Editing a nanobody against a bacterial acetyltransferase

The target is a bacterial acetyltransferase (GNAT) domain protein.

Target sequence: MLNLRRATEKDLLLLYDWANDSEVRKAAFNSRTIGMEDHSSWFLRKLTRSDSDIYIMEFENIPVGQIRFDEREERNSYLIDYSIDLKYRGKGFGSKIIELGMKAQMDKFRKDLEFIALVKNQNISSRKCFDKIGFRQDDRTEEFITYKYAGRYEK

Starting nanobody, numbered sequentially along the chain: QVQLVESGGGSVQAGGSLRLSCAASGYTYSIDEMGWFRQAPGKEREGVAALDTFDGSTYYADSVKGRFTVSLDNAKNTVYLQMNSLKPEDTALYYCAAGPGLSDFALVPVVYKYWGQGTQVTVSA

Backbone model:
Amino acid sequence: MLNLRRATEKDLLLLYDWANDSEVRKAAFNSRTIGMEDHSSWFLRKLTRSDSDIYIMEFENIPVGQIRFDEREERNSYLIDYSIDLKYRGKGFGSKIIELGMKAQMDKFRKDLEFIALVKNQNISSRKCFDKIGFRQDDRTEEFITYKYAGRYEK
Amino acid sequence: QVQLVESGGGSVQAGGSLRLSCAASGYTYSIDEMGWFRQAPGKEREGVAALDTFDGSTYYADSVKGRFTVSLDNAKNTVYLQMNSLKPEDTALYYCAAGPGLSDFALVPVVYKYWGQGTQVTVSA
């Protein structure tokens, strides 16, 4: 049973550990380990912002991944950042967290939203997730693909 | 309403230095991430330098590494770009940008929500 919930202060250590996953750090601009004080300051501030939303996906009450939406255009357009716990990769949870996350975001605003993702060209796993869901490849450079999706709110 | 105001642009001879400032106001939150971008006539806007407030990391385009330094005065919500050893090819309109979240693409314009109007930098031979 998959369930999506909002992150709370109690998820601080969980998200710290996920952010410091070696594959996550390798994908980041700076691959160094993130310190707890910096993470805590950032995370607790993020929880209070109206322009960023963090969700946790659970499988049988076990957290398996996170998805974050960062506002690009006020209440209309959102950037997606997601990750799946190493133990649960390769099981279809990537596409699932994105689908559940988009639904949760549209439910929050009760309206259609645009979703945007930037995926490095070599990140085949993420490209497959966005292709499977039906994101459109809006632009492609030598480094990354810009994916876009016109989300439809279902009452 | 969020506003970003750049200052410090001007004309300088090659080899000279300039320091750009970007003052942020109208935020109800701390600045999450800041970037400097530039656009020369007839060219697309490109990333120059960025700062990740999460861990303090800085990022630079290869063309400016070793010459430019980005820094933040968190108490004043002001980001700086120190530009040394300036070259004529650094001539451009320089923009400050800020967003609520950082992605792996810190030097890519599409990830930034807020933008300044720009300050002109002109470097003569």

All structures and changes in binding described here are computed predictions, not laboratory measurements.

What do the nanobody edits Tyr29Asp and Phe54Lys do to the starting design, the first parent? Tyr29 in CDR1 contacts target Arg49 and Ser50, and Phe54 in CDR2 lies against target Asp38, His39 and Trp42.

Prediction: The variant is expected to be a weaker binder, so the parent stays. No reliable pose emerges, though lysine may replace aromatic packing poorly.

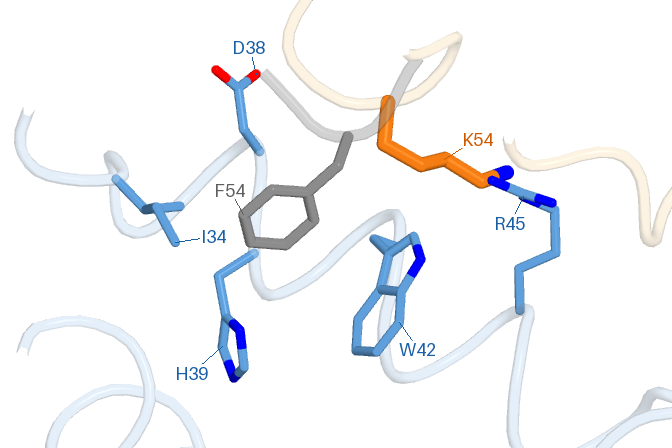
Phe54Lys is overlaid on the parent's pose near target Asp38, His39 and Trp42, with the old side chain gray, the new orange and the target blue. In every panel, a dashed line is a polar contact in that particular model; some don't hold up in repeat predictions, and the text doesn't count them.

What follows from Tyr29Arg with Asp32Lys? Both CDR1 residues touch target Arg49, and Asp32 also forms salt bridges with target Arg45 and Lys46.

Prediction: A weaker binder is expected, and both edits are dropped. The pose is uncertain, but this basic patch plausibly repels added positive charge.

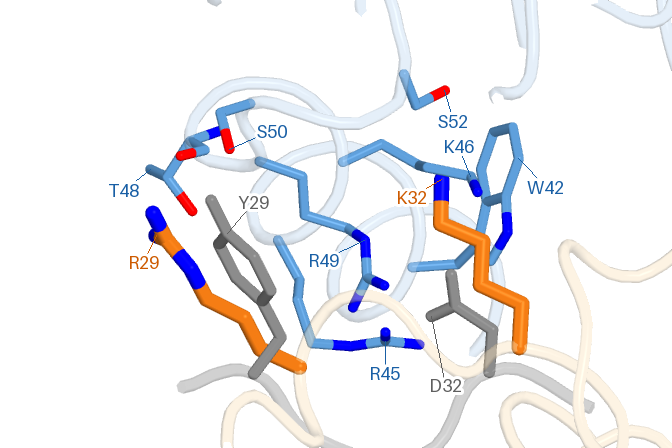
Tyr29Arg and Asp32Lys are overlaid on the parent's pose near target Arg45, Lys46 and Arg49.

How does Tyr29His with Tyr114Ile fare? Tyr29 meets target Arg49 and Ser50, while Tyr114 in CDR3 has no lasting contact.

Prediction: Expected binding is about the same, so the parent stays. Neither new residue holds the target steadily. Binder Asp52 gains a salt bridge to target Arg45, perhaps offsetting packing lost by binder Phe54.

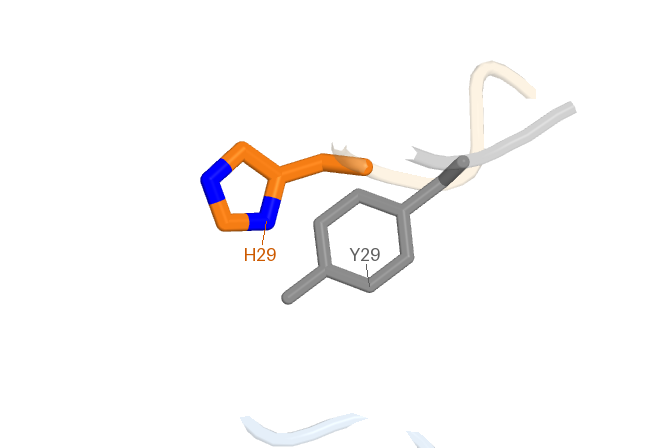
Tyr29His is shown with the parent overlaid on the variant's pose and no target residue near enough to draw.

What about Phe54Leu with Asp55Phe in CDR2? Phe54 covers target Asp38, His39 and Trp42, while Asp55 only grazes the target.

Prediction: This is expected to be a comparable binder and is not kept. Both new residues touch target Trp42, and Phe55 reaches target Asp38, so the added ring may compensate for the one removed.

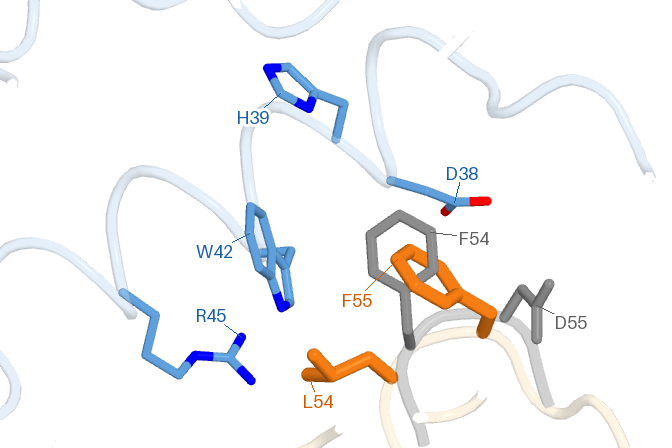
Phe54Leu and Asp55Phe appear near target Asp38 and Trp42, with the parent overlaid on the variant's pose.

What happens with Leu107Ile and Lys113Tyr in CDR3? Leu107 has no stable partner, whereas Lys113 forms a salt bridge with target Glu71 and leans on target Arg72.

Prediction: The pair is expected to give a weaker binder and is set aside. There is no dependable pose, but losing the charge pair is a possible cause.

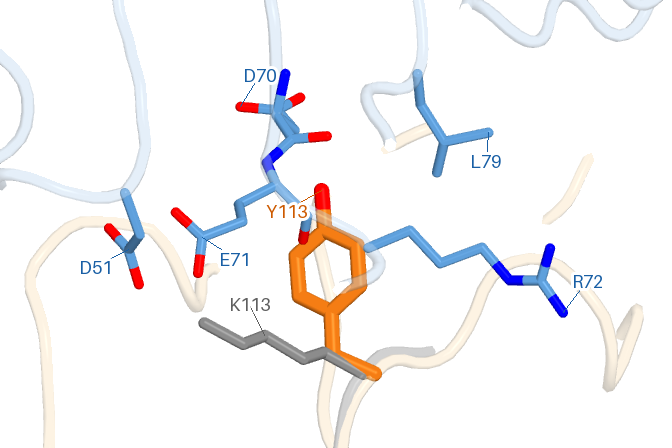
Lys113Tyr is overlaid on the parent's pose beside target Glu71 and Arg72.

How do Tyr29Asn and Thr53Val affect binding? Tyr29 touches target Arg49 and Ser50, and Thr53 in CDR2 makes no steady contact.

Prediction: The variant is expected to be a stronger binder and becomes the parent. Asn29 forms a backbone hydrogen bond with target Arg49, Val53 remains unengaged, and binder Val110 gains target Ile116. The hydrogen bond may help, but neither edit is tested alone.

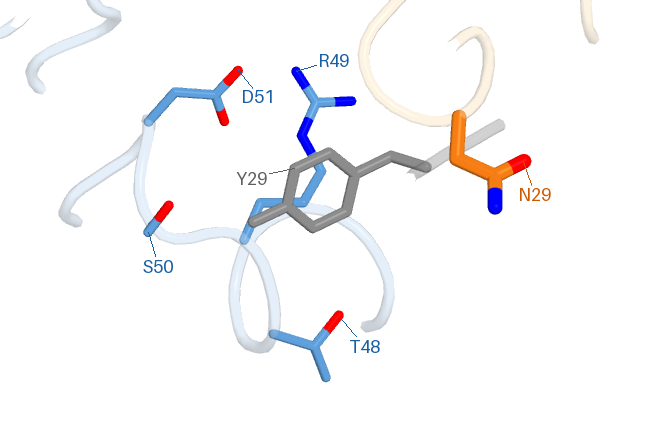
Tyr29Asn is shown beside target Arg49 and Ser50.

What comes of Phe54Leu with Phe105Tyr? Phe54 now rests on target Arg45, and Phe105 in CDR3 sits among target Leu118, Lys120 and Phe144.

Prediction: Expect a weaker binder, leaving the parent in place. Leu54 touches target Trp42 and Arg45, while Tyr105 trades target Lys120 and Phe144 for Phe29 and Leu79. Its hydroxyl may suit the largely nonpolar site poorly, though Leu54 could also contribute.

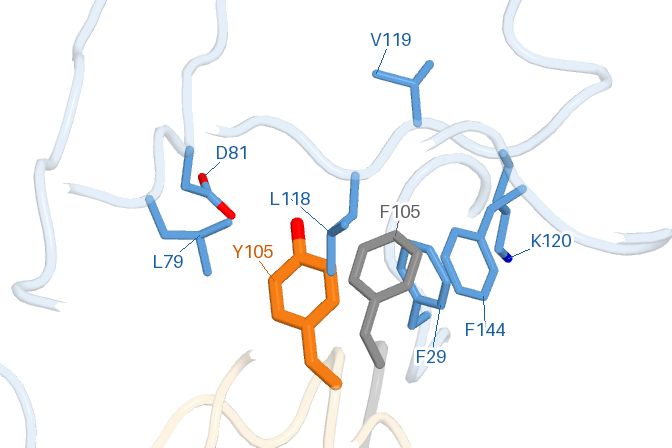
Phe105Tyr appears among target Phe29, Leu79, Leu118, Lys120 and Phe144.

What do Asp52Asn and Val110Ile change? Asp52 in CDR2 has no steady partner. Val110 in CDR3 touches target Ile116 and Leu118 and has a backbone hydrogen bond with target Arg72.

Prediction: A stronger binder is expected, and both edits carry forward. Their contacts are unchanged, while binder Asn29 gains a backbone hydrogen bond with target Arg45. Isoleucine may fill the hydrophobic patch better, but the contacts do not settle the cause.

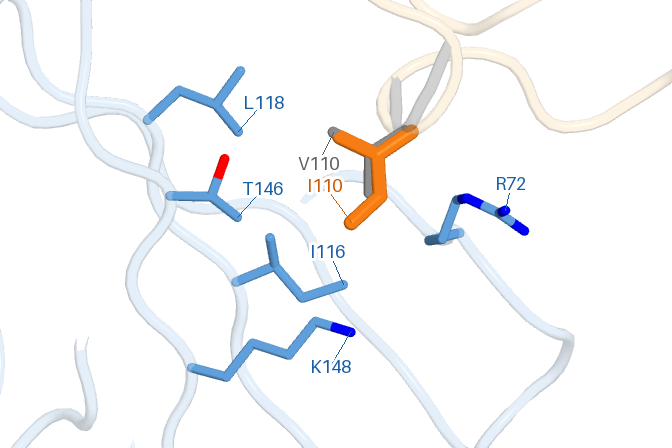
Val110Ile is shown with target Arg72, Ile116 and Leu118.

How does Phe54Ser with Gly101Phe compare? Phe54 lies across target Ser41, Trp42 and Arg45, and Gly101 in CDR3 brushes target Arg68.

Prediction: It is expected to be a weaker binder than the parent, which stays. Ser54 hydrogen bonds to target Arg45, and Phe101 meets target Asp70 and Leu79. These contacts may not repay the lost packing on the target helix.

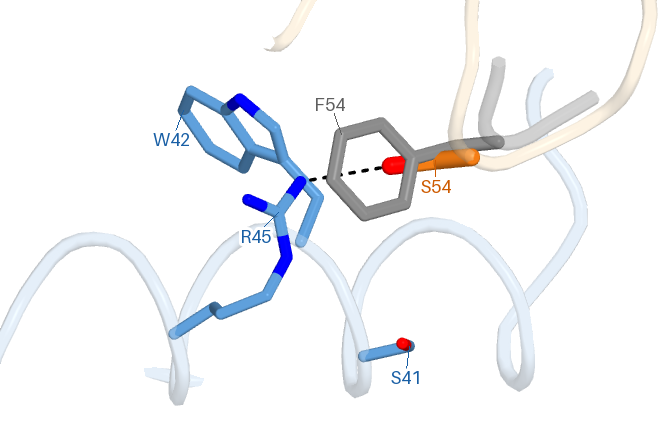
Phe54Ser is shown against target Ser41, Trp42 and Arg45.

What results from Asn29Glu with Lys113Arg? Asn29 hydrogen bonds with target Arg45 and Arg49, and Lys113 pairs with target Glu71.

Prediction: Little change in binding is expected, and neither edit is kept. Glu29 retains only the backbone bond with target Arg49. Arg113 preserves the salt bridge, suggesting that either positive side chain serves.

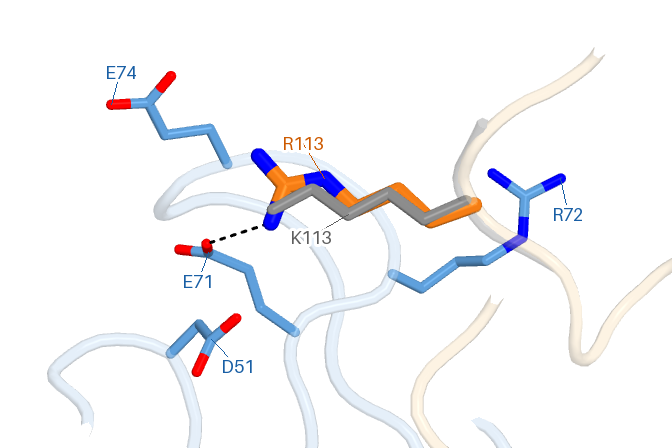
Lys113Arg appears beside target Glu71 and Arg72.

What if Asn29Pro accompanies Asp104Thr? Asn29 bonds with target Arg45 and Arg49. Asp104 in CDR3 touches target Ala28, Phe29 and Lys120, hydrogen bonding to that phenylalanine's backbone.

Prediction: The result is expected to be a weaker binder and is dropped. Pro29 keeps only the backbone bonds, and Thr104 scarcely reaches target Phe29. Lost side-chain interactions at either position could be responsible.

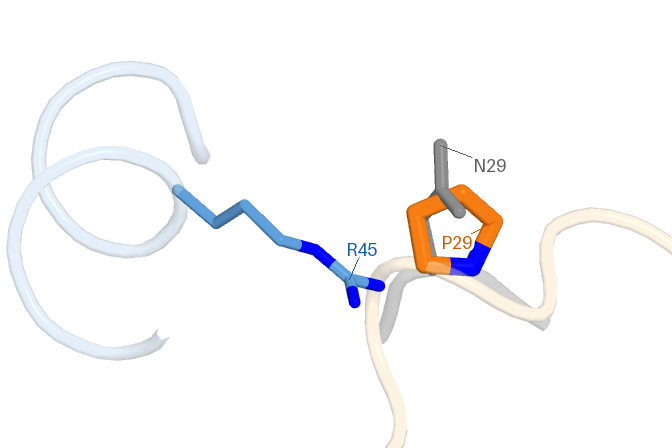
Asn29Pro is shown with target Arg45.

How do Asn29Gln and Ser57Val fare? Asn29 engages target Arg45 and Arg49, while Ser57 in CDR2 hydrogen bonds to target Asn30 and Arg32.

Prediction: A similar binder is expected, so the parent remains. Gln29 keeps a backbone bond with target Arg45, and Val57 only skims the serine's partners. The serine's hydrogen bonds therefore seem dispensable.

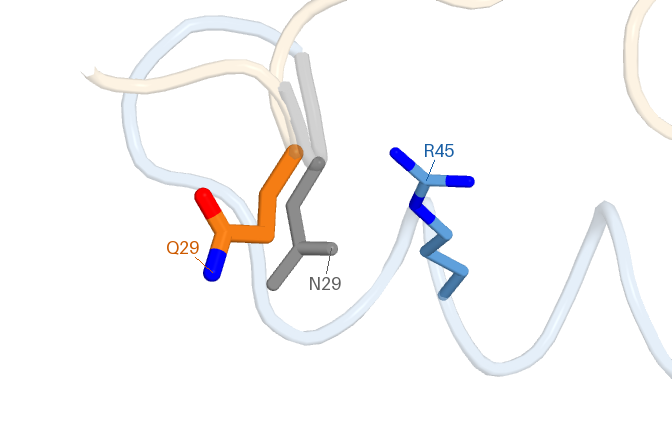
Asn29Gln is shown with target Arg45.

What is the effect of Ser30Gly with Val108Ile? Ser30 in CDR1 has a backbone hydrogen bond with target Arg49, and Val108 in CDR3 contacts target Leu118 and Phe144.

Prediction: This variant is expected to be a weaker binder and goes no further. Ile108 keeps the same partners, but Gly30 loses the bond, and binder Phe54 leaves target Ser41 and Trp42. Glycine may loosen CDR1, or isoleucine may crowd its site.

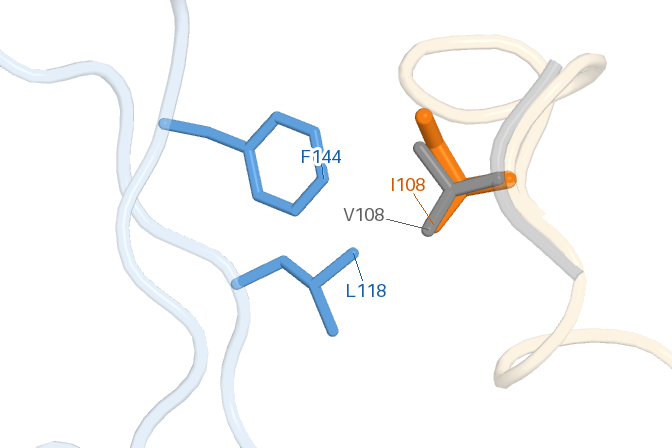
Val108Ile appears against target Leu118 and Phe144.

Where do Ile110Met and Val111Ala in CDR3 lead? Ile110 and Val111 both rest on target Leu118, and Ile110 also touches target Ile116 and has a backbone hydrogen bond with target Arg72.

Prediction: The variant is expected to be an equivalent binder, so the parent is retained. Met110 keeps those contacts and adds target Thr146, while Ala111 hardly reaches target Leu118. The longer side chain, along with new backbone bonds from binder Gly101 and Asp104, may balance the lost packing.

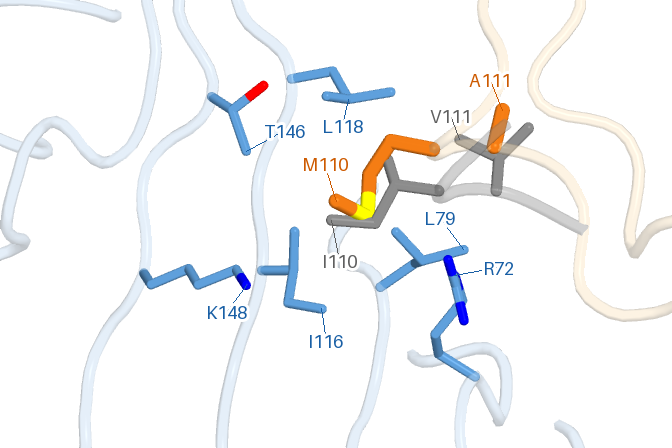
Ile110Met and Val111Ala are shown with target Arg72, Ile116, Leu118 and Thr146.

What about Tyr27Ile with Asp32Val in CDR1? Tyr27 grazes target Arg49, while Asp32 forms salt bridges with target Lys46 and Arg49.

Prediction: The parent stays, as the variant is expected to be a weaker binder. Ile27 has no steady contact, and Val32 touches target Trp42. The salt bridges vanish along with the backbone bonds of binder Asn29 and Ser30, suggesting that aspartate anchors this loop.

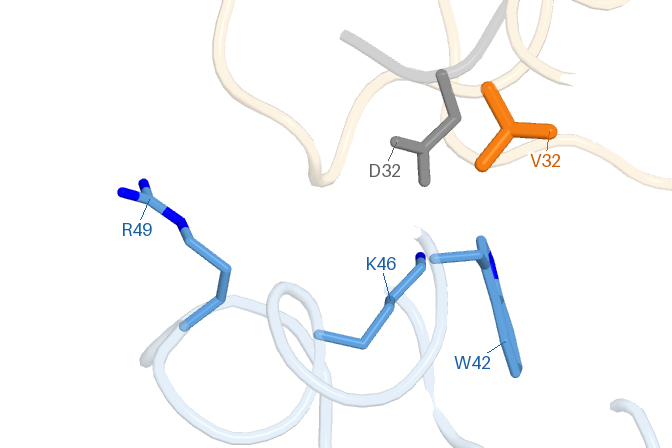
Asp32Val is shown among target Trp42, Lys46 and Arg49.

What follows from Ser57Trp with Asp104Glu? Ser57 bonds to target Asn30 and Arg32, and Asp104 contacts target Ala28, Phe29 and Lys120.

Prediction: Together they are expected to make a stronger binder, which becomes the parent. Trp57 lies against target Asn30 and Arg32, Glu104 touches target Lys120, and binder Asp32, Tyr59 and Gly101 gain hydrogen bonds. The broad ring may cover the target loop better than serine or valine, though its effect is not isolated.

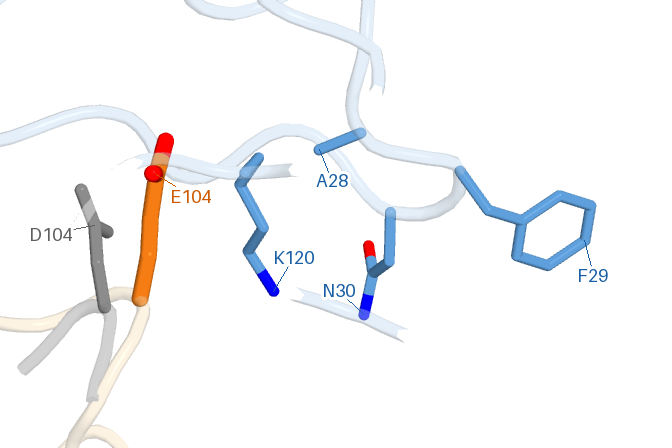
Asp104Glu appears near target Ala28, Phe29, Asn30 and Lys120.

How does Asp55Ser with Gly101Ser compare? Asp55 now forms a salt bridge with target Arg32 and sits against target Asp38, while Gly101 has a backbone hydrogen bond with target Arg68.

Prediction: A stronger binder is expected, and both edits are kept. Ser101 hydrogen bonds to target Asp70, Ser55 stays beside target Asp38, and binder Trp57 spreads onto target Thr33 and Ile34. The new contacts, and perhaps less repulsion from target Asp38, may outweigh the lost salt bridge.

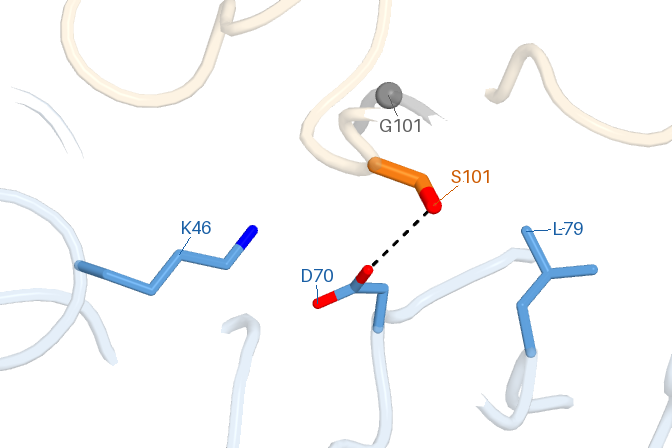
Gly101Ser is shown with target Lys46, Asp70 and Leu79.

This variant is the best overall and is expected to be a far stronger binder than the starting design, with a confidently predicted interface. It carries Tyr29Asn, Asp52Asn, Thr53Val, Asp55Ser, Ser57Trp, Gly101Ser, Asp104Glu and Val110Ile.

Final nanobody: QVQLVESGGGSVQAGGSLRLSCAASGYTNSIDEMGWFRQAPGKEREGVAALNVFSGWTYYADSVKGRFTVSLDNAKNTVYLQMNSLKPEDTALYYCAAGPSLSEFALVPIVYKYWGQGTQVTVSA

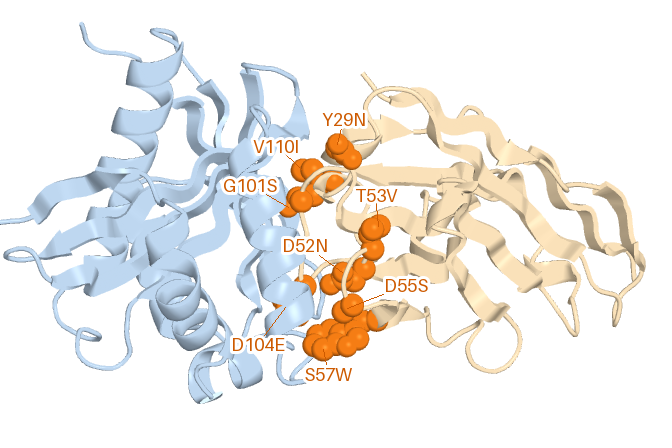
The whole final complex shows the target in pale blue and the binder in pale orange, with side chains that differ from the start as orange spheres.

Against this target, the predictions favor matched charges: aspartate at binder position 32 for target Lys46 and Arg49, an acidic residue at 104 near target Arg25 and Lys120, and lysine or arginine at 113 for target Glu71. They favor aromatic rings at binder positions 54 and 57, covering the target's Trp42 helix and the loop before it. Phenylalanine at 105, valine at 108 and isoleucine or methionine at 110 suit the nonpolar patch around target Leu118, while small polar residues suit binder positions 29, 55 and 101. Because every edit comes paired with another, individual roles remain inferences. With that caution, the predictions argue against positive charge facing the target's basic helix, removing the charges at binder positions 32, 104 or 113, and making 54 or 105 more polar.